Scientist: The target is the corrinoid adenosyltransferase MMAB from Oomycota: MKVYTKTGDKGTSQLFSGERRPKNDAVFKALGDTDELNAHVGLATEWARAASNAFLPPKLEQVQSRLFDVGACVATPLTSAPRSKKNRAGAFDDANVTVLERWIDEMDAELPPLTSFILPSGGGLASTQLHVARAVCRRAERRVVPLAAAGDVDAAVLRYLNRLSDFLFVAARYAALKEGKAETKWQNQNVKPAAATAHAGSGSESDGSDA

The starting design is a 94-residue minibinder: MSKELKELLKKIEKEVEKVKKYKLLGRKLEFLENQIKKYSSEEFDKKLAKYIKKELKDFEKVEYVITGLSNMLDNIEDKIIGILPEEYLDKILN

In silico complex, binder last:
């Protein structure tokens, strides 16, 4: 599973390519965030399965497989890796991005339009876990940006992670819909500051003139 | 909305229209435009317009349009959310 090993107290680790780099190097940060992302997707898969969602688990399992492929690409810097390792792990198929876009369209066709910002909670465990995965996905994308800019990672990996964050958001909404759970709207402090203060915690329709 | 902010949003609309096969971007933009109208004020519009100018300048260098637009819309969303708490705090303290 790990594409790098630790060696002594020198503060370096070895990439899949055989190249050694500092432990805080951008490659190791991207690998760590990609690995964490994959774990969150795995947990979301199990929550979706427990909720009897037929659509999400097989697609989330494919995402987990592609995230292993992303990790292999990240661990094989194109400017320094041996050719044999680049042939095996250095390219990422852009068709993977198209697959995500099709799945997004399928789910989005069933979703109502958003009318306000939503909280990550309220939609159930699968939905909540997908929101967590989205946040980590956005962090993982940021880690890959400098690697792609340096020519070390196929730009298709960036496109994939970017689209994956869209997929995870739409999937989080879709999971909530399929569990019959309402998404919780963000109650921005600017929307009802005076009214909320006056009647906080009442829940009553005792009403005043305001309604 | 200020005239400047409307013009900047119109530029984004033109770019999103070029990639309308990816329908999610259009829905994201429409959602954000509705939130901007909802929270519009002189200070909100000024801060947001300044930010969007920066995002559009960065977008000029982007090779992959759909990815660039998705990132720009996400960044604008984050900025909208960040402006609202700050603006309200200023009103409360002043």
């Amino acid at each position: 599973m790990k594409v790098y090993t630790k060696t002594g107290d020198k503060g370096t680790s070895q990439l899949f390519s055989g190249e050694r780099r500092p432990k805080n190097d951008a490659v190791f940060k991207a690998l760590g965030d990609t690995d964490e992302l994959n774990a969150h997707v795995g947990l979301a898969t199990e929550w979706a399965r427990a909720a009897s969602n037929a659509f999400l688990p097989p697609k989330l399992e494919q995402v987990q497989s592609r995230l292993f492929d992303v990790g292999a690409c990240v661990a094989t810097p194109l400017t320094s890796a041996p050719r044999s390792k680049k042939n095996r792990a250095g390219a990422f198929d852009d068709a993977n991005v198209t697959v995500l876009e099709r799945w997004i369209d399928e789910m989005d066709a069933e979703l109502p339009p958003l009318t306000s910002f939503i909280l990550p909670s309220g939609g159930g465990l699968a939905s909540t876990q997908l929101h967590v995965a989205r946040a980590v996905c956005r962090r993982a994308e940021r880690r890959v940006v400098p690697l792609a800019a340096a020519g070390d990672v196929d730009a298709a990996v960036l496109r994939y992670l970017n689209r994956l964050s869209d997929f995870l958001f739409v999937a989080a909404r879709y999971a909530a819909l399929k569990e019959g759970k309402a998404e919780t709207k963000w109650q921005n402090q600017n929307v009802k500051p005076a009214a909320a203060t006056a009647h906080a915690g009442s829940g009553s329709e005792s009403d005043g003139s305001d309604a | 909305m200020s005239k400047e902010l409307k013009e900047l949003l119109k530029k984004i609309e033109k770019e999103v229209e070029k990639v309308k096969k990816y329908k999610l971007l259009g829905r994201k933009l429409e959602f954000l435009e509705n939130q901007i109208k909802k929270y519009s004020s002189e200070e909100f519009d000024k801060k947001l317009a300044k930010y969007i100018k920066k995002e559009l300048k960065d977008f000029e260098k982007v090779e992959y349009v759909i990815t660039g637009l998705s990132n720009m819309l996400d960044n604008i969303e984050d900025k909208i959310i960040g402006i609202l708490p700050e603006e309200y705090l200023d009103k409360i303290l002043n």

How does it sit?

Colleague: Its second and fourth helices do most of the touching. Binder Phe31, Ile80 and Ile81 gather around the target's loop residue Phe117, while binder Tyr22, Lys28 and Ser70 make polar contacts with target Asp166, on a helix. Every structure and binding effect here, however plausible, is computed rather than measured.

Scientist: Is Q35R+Y64H a gain-of-affinity mutant?

Colleague: No, predicted affinity falls sharply, and no reliable pose emerges. Binder Gln35 normally hydrogen-bonds to the backbone of target Thr115, and binder Tyr64 to target Arg159. Either replacement could be responsible.

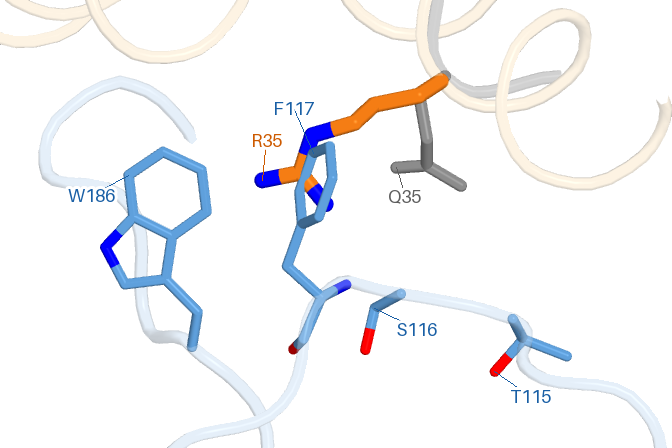
Q35R overlaid on the earlier pose near target Thr115 and Phe117, with the old side chain gray, the new one orange and target residues blue. Each close-up shows one of several predicted models, with close polar atoms joined by dashes; the text counts only contacts that most of the models share.

Scientist: I'm worried D74K+E77K might wreck binding. Should I be?

Colleague: Yes, binding is predicted to worsen greatly, with no settled pose. Binder Asp74 sits near the like-charged target Asp166, and binder Glu77 rests on target Phe117. Two lysines may be repelled by the target's nearby Arg134 and Arg138.

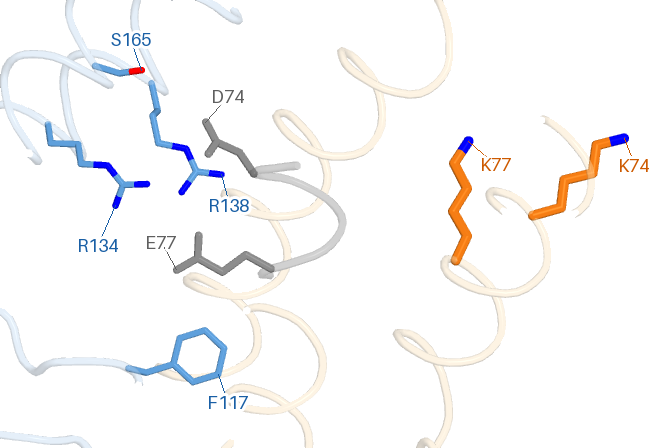
D74K+E77K overlaid on the earlier pose near target Phe117, Arg134 and Arg138.

Scientist: Would you keep L84S+Y88F or drop it?

Colleague: Drop it; modelled binding suffers badly and the placement becomes uncertain. Binder Leu84 lies against target Trp186 and Asn188, and binder Tyr88 against target Gln189 and Asn190. Serine probably gives up useful hydrophobic contact, though the lost tyrosine hydroxyl might matter too.

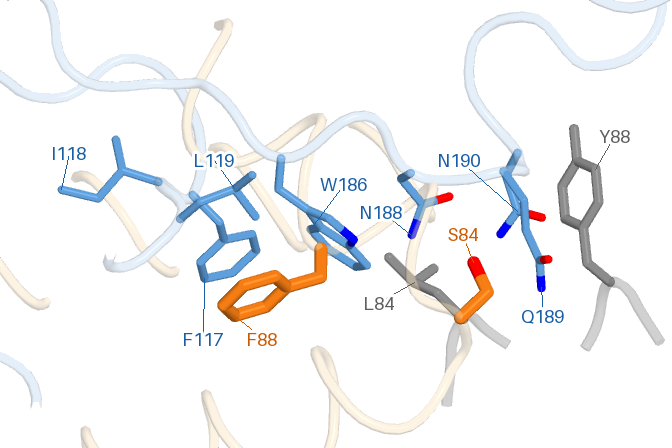
L84S+Y88F overlaid on the earlier pose near target Trp186, Asn188 and Gln189.

Scientist: Does binding survive K21A+Y39F+L84S intact?

Colleague: No, it is predicted to weaken drastically, again without a dependable pose. Binder Lys21 only grazes target Asp105, and binder Tyr39 leans on target Val191. L84S appears in both this mutant and the previous one, making it a suspect without isolating it.

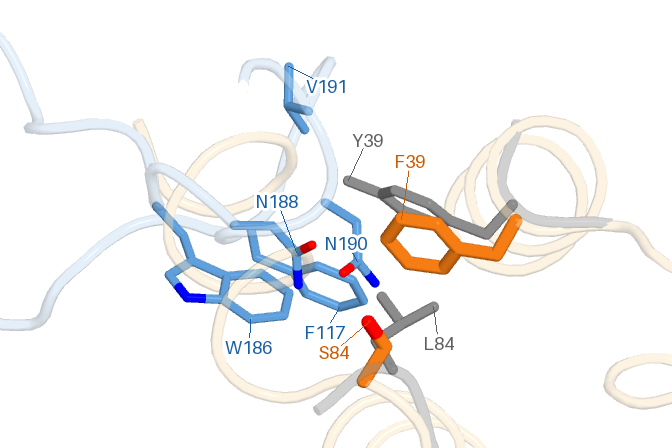
L84S and Y39F overlaid on the earlier pose near target Trp186 and Val191.

Scientist: Could Q35V+Y39R weaken the interaction?

Colleague: Unlikely; computed binding stays similar, so the running best stands. Binder Val35 still touches target Phe117 but cannot hydrogen-bond to Thr115, and binder Arg39 leaves target Val191, just brushing Asn188. Neither lost contact seems essential, although binder Phe31 now reaches target Thr115 and may compensate.

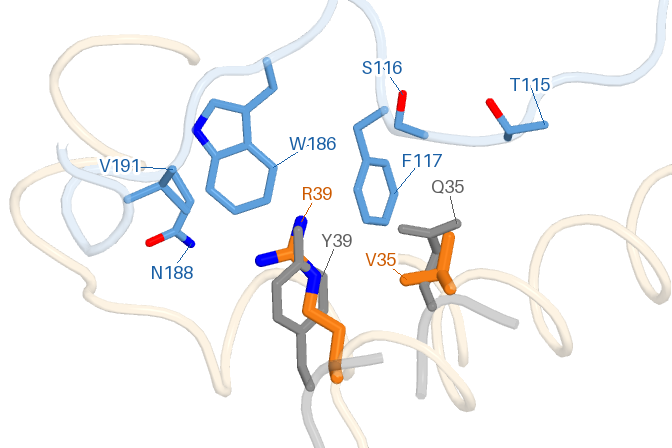
Q35V+Y39R near target Thr115, Phe117, Asn188 and Val191.

Scientist: Is the D74N version a better binder than the running best?

Colleague: No, they're predicted to be on par, so it isn't adopted. Asparagine removes the negative charge beside target Asp166 but only skims target Arg134 and Arg138. Relieving that repulsion apparently gains little here.

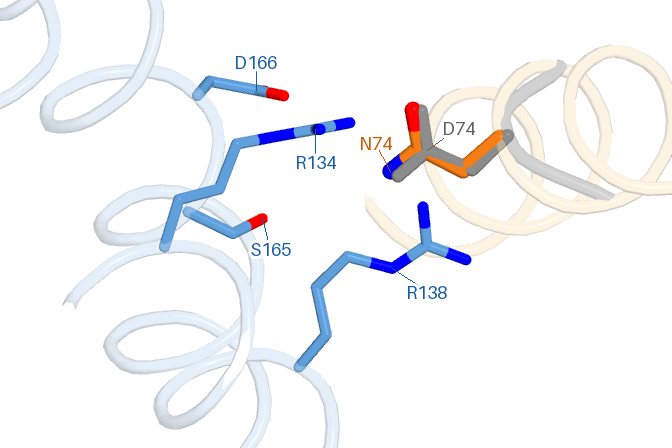
D74N near target Arg134, Arg138 and Asp166.

Scientist: Does K28L+Y39V+N71H gain affinity?

Colleague: No, predicted affinity plunges, and the pose is unresolved. Leucine cannot make binder Lys28's salt bridge with target Asp166, and valine shrinks the side chain facing target Val191. Histidine may also fit poorly where binder Asn71 hydrogen-bonds to target Glu141 and Asn162. Their effects can't be separated.

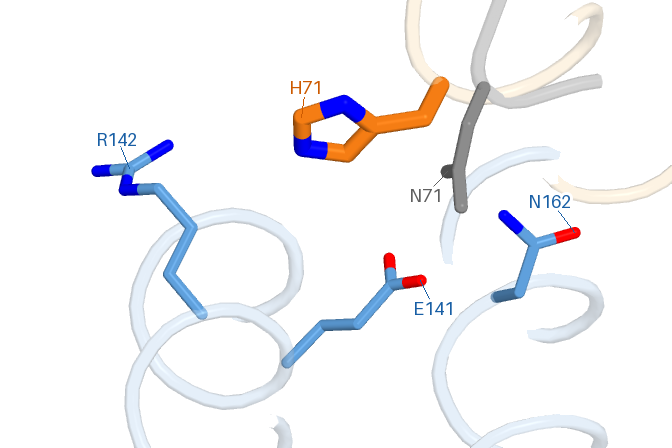
N71H overlaid on the earlier pose near target Glu141 and Asn162.

Scientist: Should I worry that N71D might wreck binding?

Colleague: No, it seems to leave modelled binding alone, and the running best stays. Binder Asp71 keeps the hydrogen bond to target Asn162 but trades the one to Glu141 for a like-charge encounter. That suggests the Glu141 bond is dispensable.

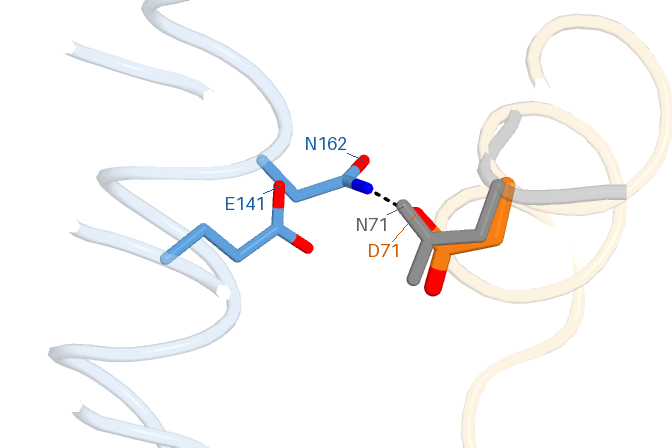
N71D beside target Glu141 and Asn162.

Scientist: Keep or drop L24F+S70N+P85E?

Colleague: Keep it; predicted binding improves, making this the running best. The pose shifts, and binder Phe24 lies on target Arg163 and Asp166, where leucine touched Ile104, Asp166 and Val170. Binder Asn70 retains serine's hydrogen bonds to target Asn162 and Asp166 and adds packing against Asn162. Binder Glu85 loses proline's faint touch on target Gln189.

Elsewhere, binder Arg27 gains a salt bridge to target Asp105, while binder Tyr22 loses its bond to target Asp166. The larger side chains may fill the interface better, but no single change can claim the gain.

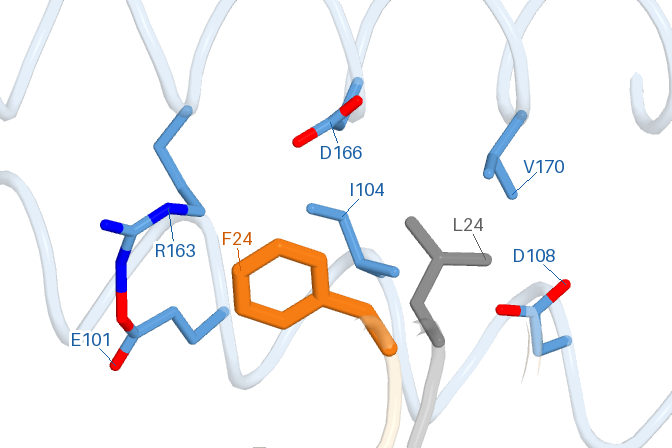
L24F among target Ile104, Arg163, Asp166 and Val170.

Scientist: Does binding come through F31L intact?

Colleague: No, it weakens severely in the prediction, leaving no trustworthy pose. Binder Phe31 spreads over target Leu114, Ser116 and Phe117. Leucine is hydrophobic too, so the ring's size and flat shape probably matter.

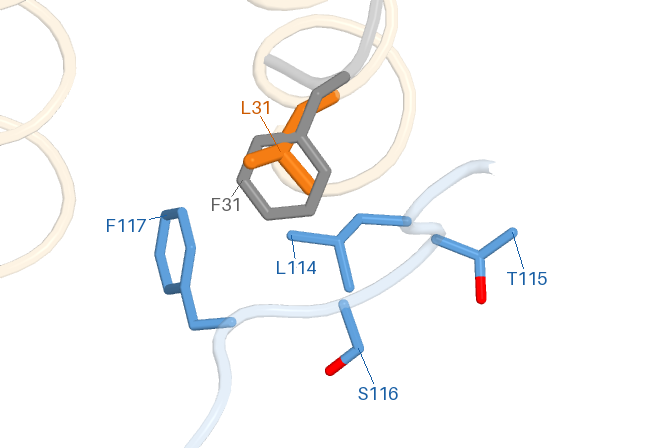
F31L overlaid on the earlier pose near target Leu114, Ser116 and Phe117.

Scientist: Might N71S+Y88E weaken the interaction?

Colleague: Unlikely; it is expected to strengthen it, and becomes the running best. Binder Ser71 still hydrogen-bonds to target Asn162, and binder Glu88 touches target Gln189 as tyrosine did. The pose shifts, but these contacts don't explain the gain.

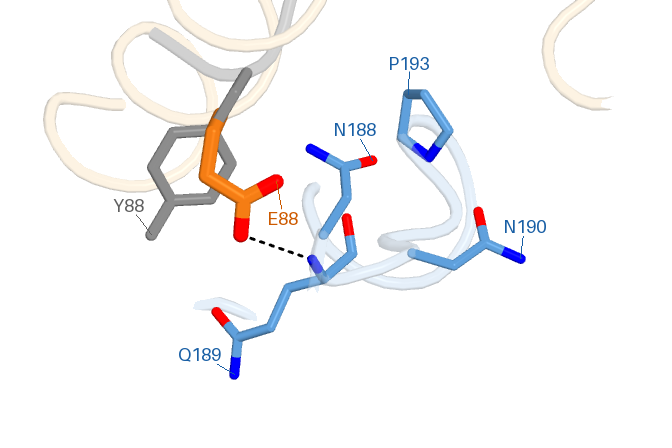
Y88E near target Asn188, Gln189 and Asn190.

Scientist: Is A49S+D74N a better binder than the running best?

Colleague: Yes, it's the better binder by prediction, and both changes carry forward. Binder position 49 has no lasting target contact either way. Binder Asn74 lightly touches target Arg138, Ser165 and Asp166, without the charge repulsion, and binder Tyr22 regains its hydrogen bond to target Asp166. D74N alone was neutral earlier, so the gain may depend on A49S or the intervening changes.

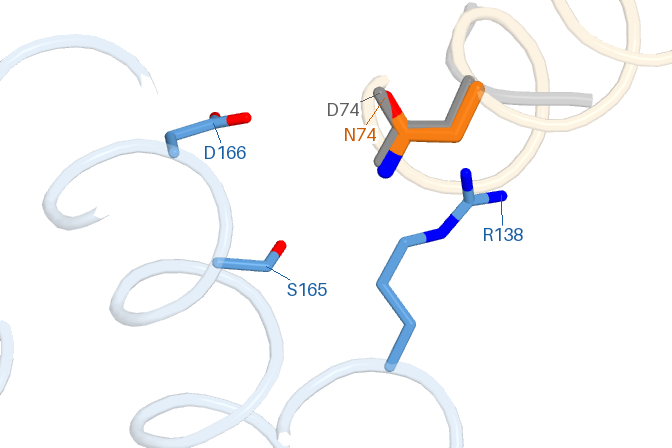
D74N near target Arg138, Ser165 and Asp166.

Scientist: Is F31I+N70H a gain-of-affinity pair?

Colleague: No, it greatly reduces computed affinity, and no convincing pose remains. Isoleucine removes the binder's ring from the target's Leu114 to Phe117 loop, as leucine did. Histidine may also disrupt binder Asn70's bonds to target Asn162 and Asp166.

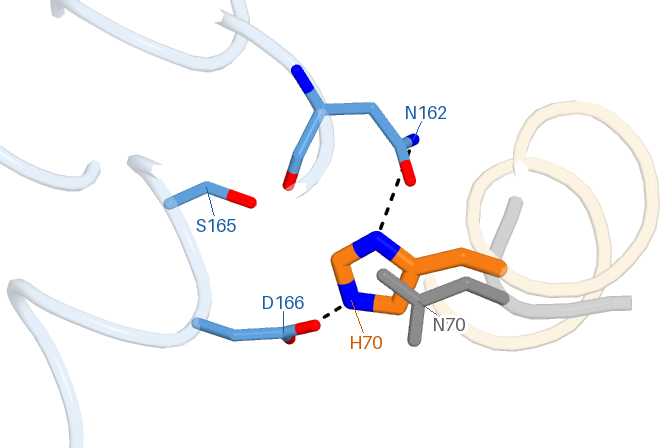
N70H overlaid on the earlier pose near target Asn162 and Asp166.

Scientist: I'm worried about Y22H+E77Y. Should I be?

Colleague: Yes, predicted binding is far worse. Binder Tyr22 lies against target Glu101, Ile104 and Arg163 and hydrogen-bonds to Asp166; histidine holds none of these. Binder Tyr77 touches target Phe117 as glutamate did. The pose shifts, and binder Phe24 loses target Ile104, Asp108 and Asp166. Losing Tyr22 looks the likelier cause, though it isn't isolated.

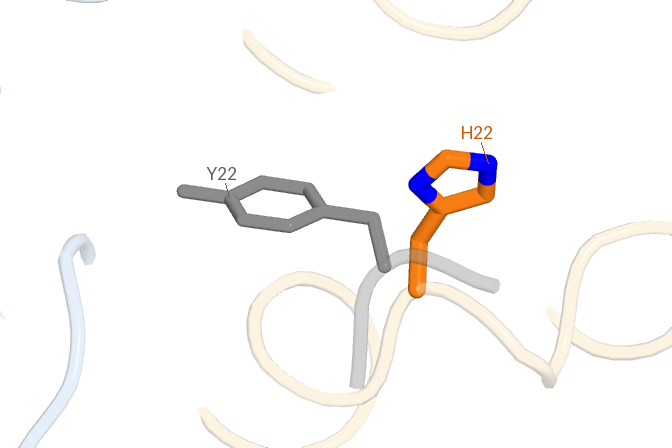
Y22H with the old binder overlaid on the new pose, and no target residue close enough to draw.

Scientist: Would you keep Y64D or drop it?

Colleague: Keep it; modelled binding improves, so it becomes the running best. Binder Asp64 gives up tyrosine's contact with target Ala155 but turns the hydrogen bond with Arg159 into a salt bridge. Opposite charge appears to suit that arginine better than aromatic bulk.

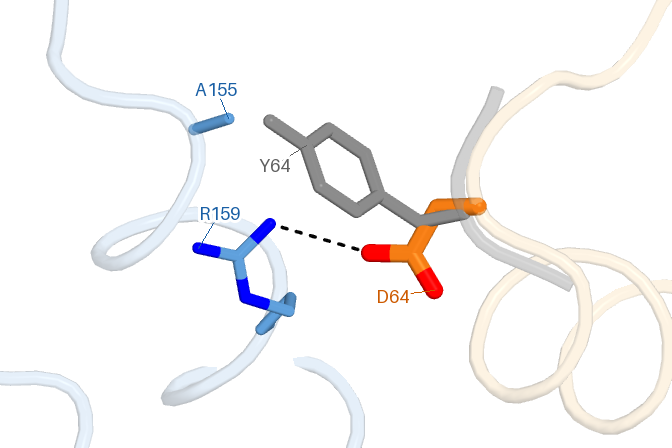
Y64D beside target Ala155 and Arg159.

Scientist: Does binding survive F31Y+K37R intact?

Colleague: No, it is predicted to weaken greatly. Binder Tyr31 keeps target Leu114, Ser116 and Phe117 but loses Thr115, while binder position 37 stays clear of the target. Binder Glu77 even gains a salt bridge to target Arg134. The added hydroxyl may fit poorly, but the contacts hardly explain so large a drop, and K37R can't be excluded.

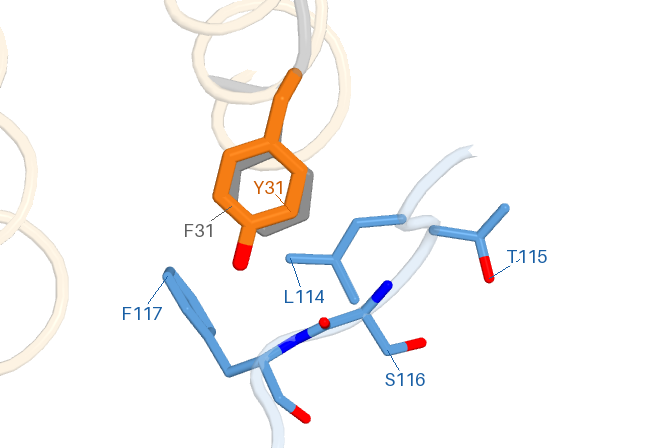
F31Y against target Leu114, Thr115, Ser116 and Phe117.

Scientist: Which design is best overall?

Colleague: The one carrying L24F+A49S+Y64D+S70N+N71S+D74N+P85E+Y88E. It is predicted to bind far better than the start, with a confidently modelled interface.

Its sequence is: MSKELKELLKKIEKEVEKVKKYKFLGRKLEFLENQIKKYSSEEFDKKLSKYIKKELKDFEKVEDVITGLNSMLNNIEDKIIGILEEEELDKILN

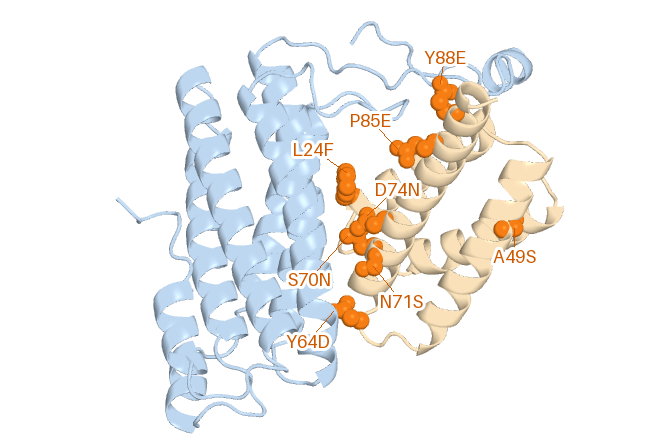
The final complex, with the target pale blue, the binder pale orange and side chains that differ from the start as orange spheres.

Scientist: So what does this target want from a binder?

Colleague: The predictions favor hydrophobic cover for its loops: binder Phe31, Ile80 and Ile81 around target Phe117, and binder Leu84 on target Trp186. On the target's helices, they favor binder Tyr22 and Phe24 over Ile104, with binder Tyr22, Lys28 and Asn70 bonding to target Asp166. Small polar side chains at binder positions 70 and 71 suit target Asn162. Opposite charges pair binder Asp64, Asp78 and Arg27 with target Arg159, Arg138 and Asp108, respectively.

The clearest thing to avoid is replacing binder Phe31. On evidence from combined changes only, the predictions also disfavor serine at binder position 84, lysines at 74 and 77, and histidine at 22, 64, 70 or 71.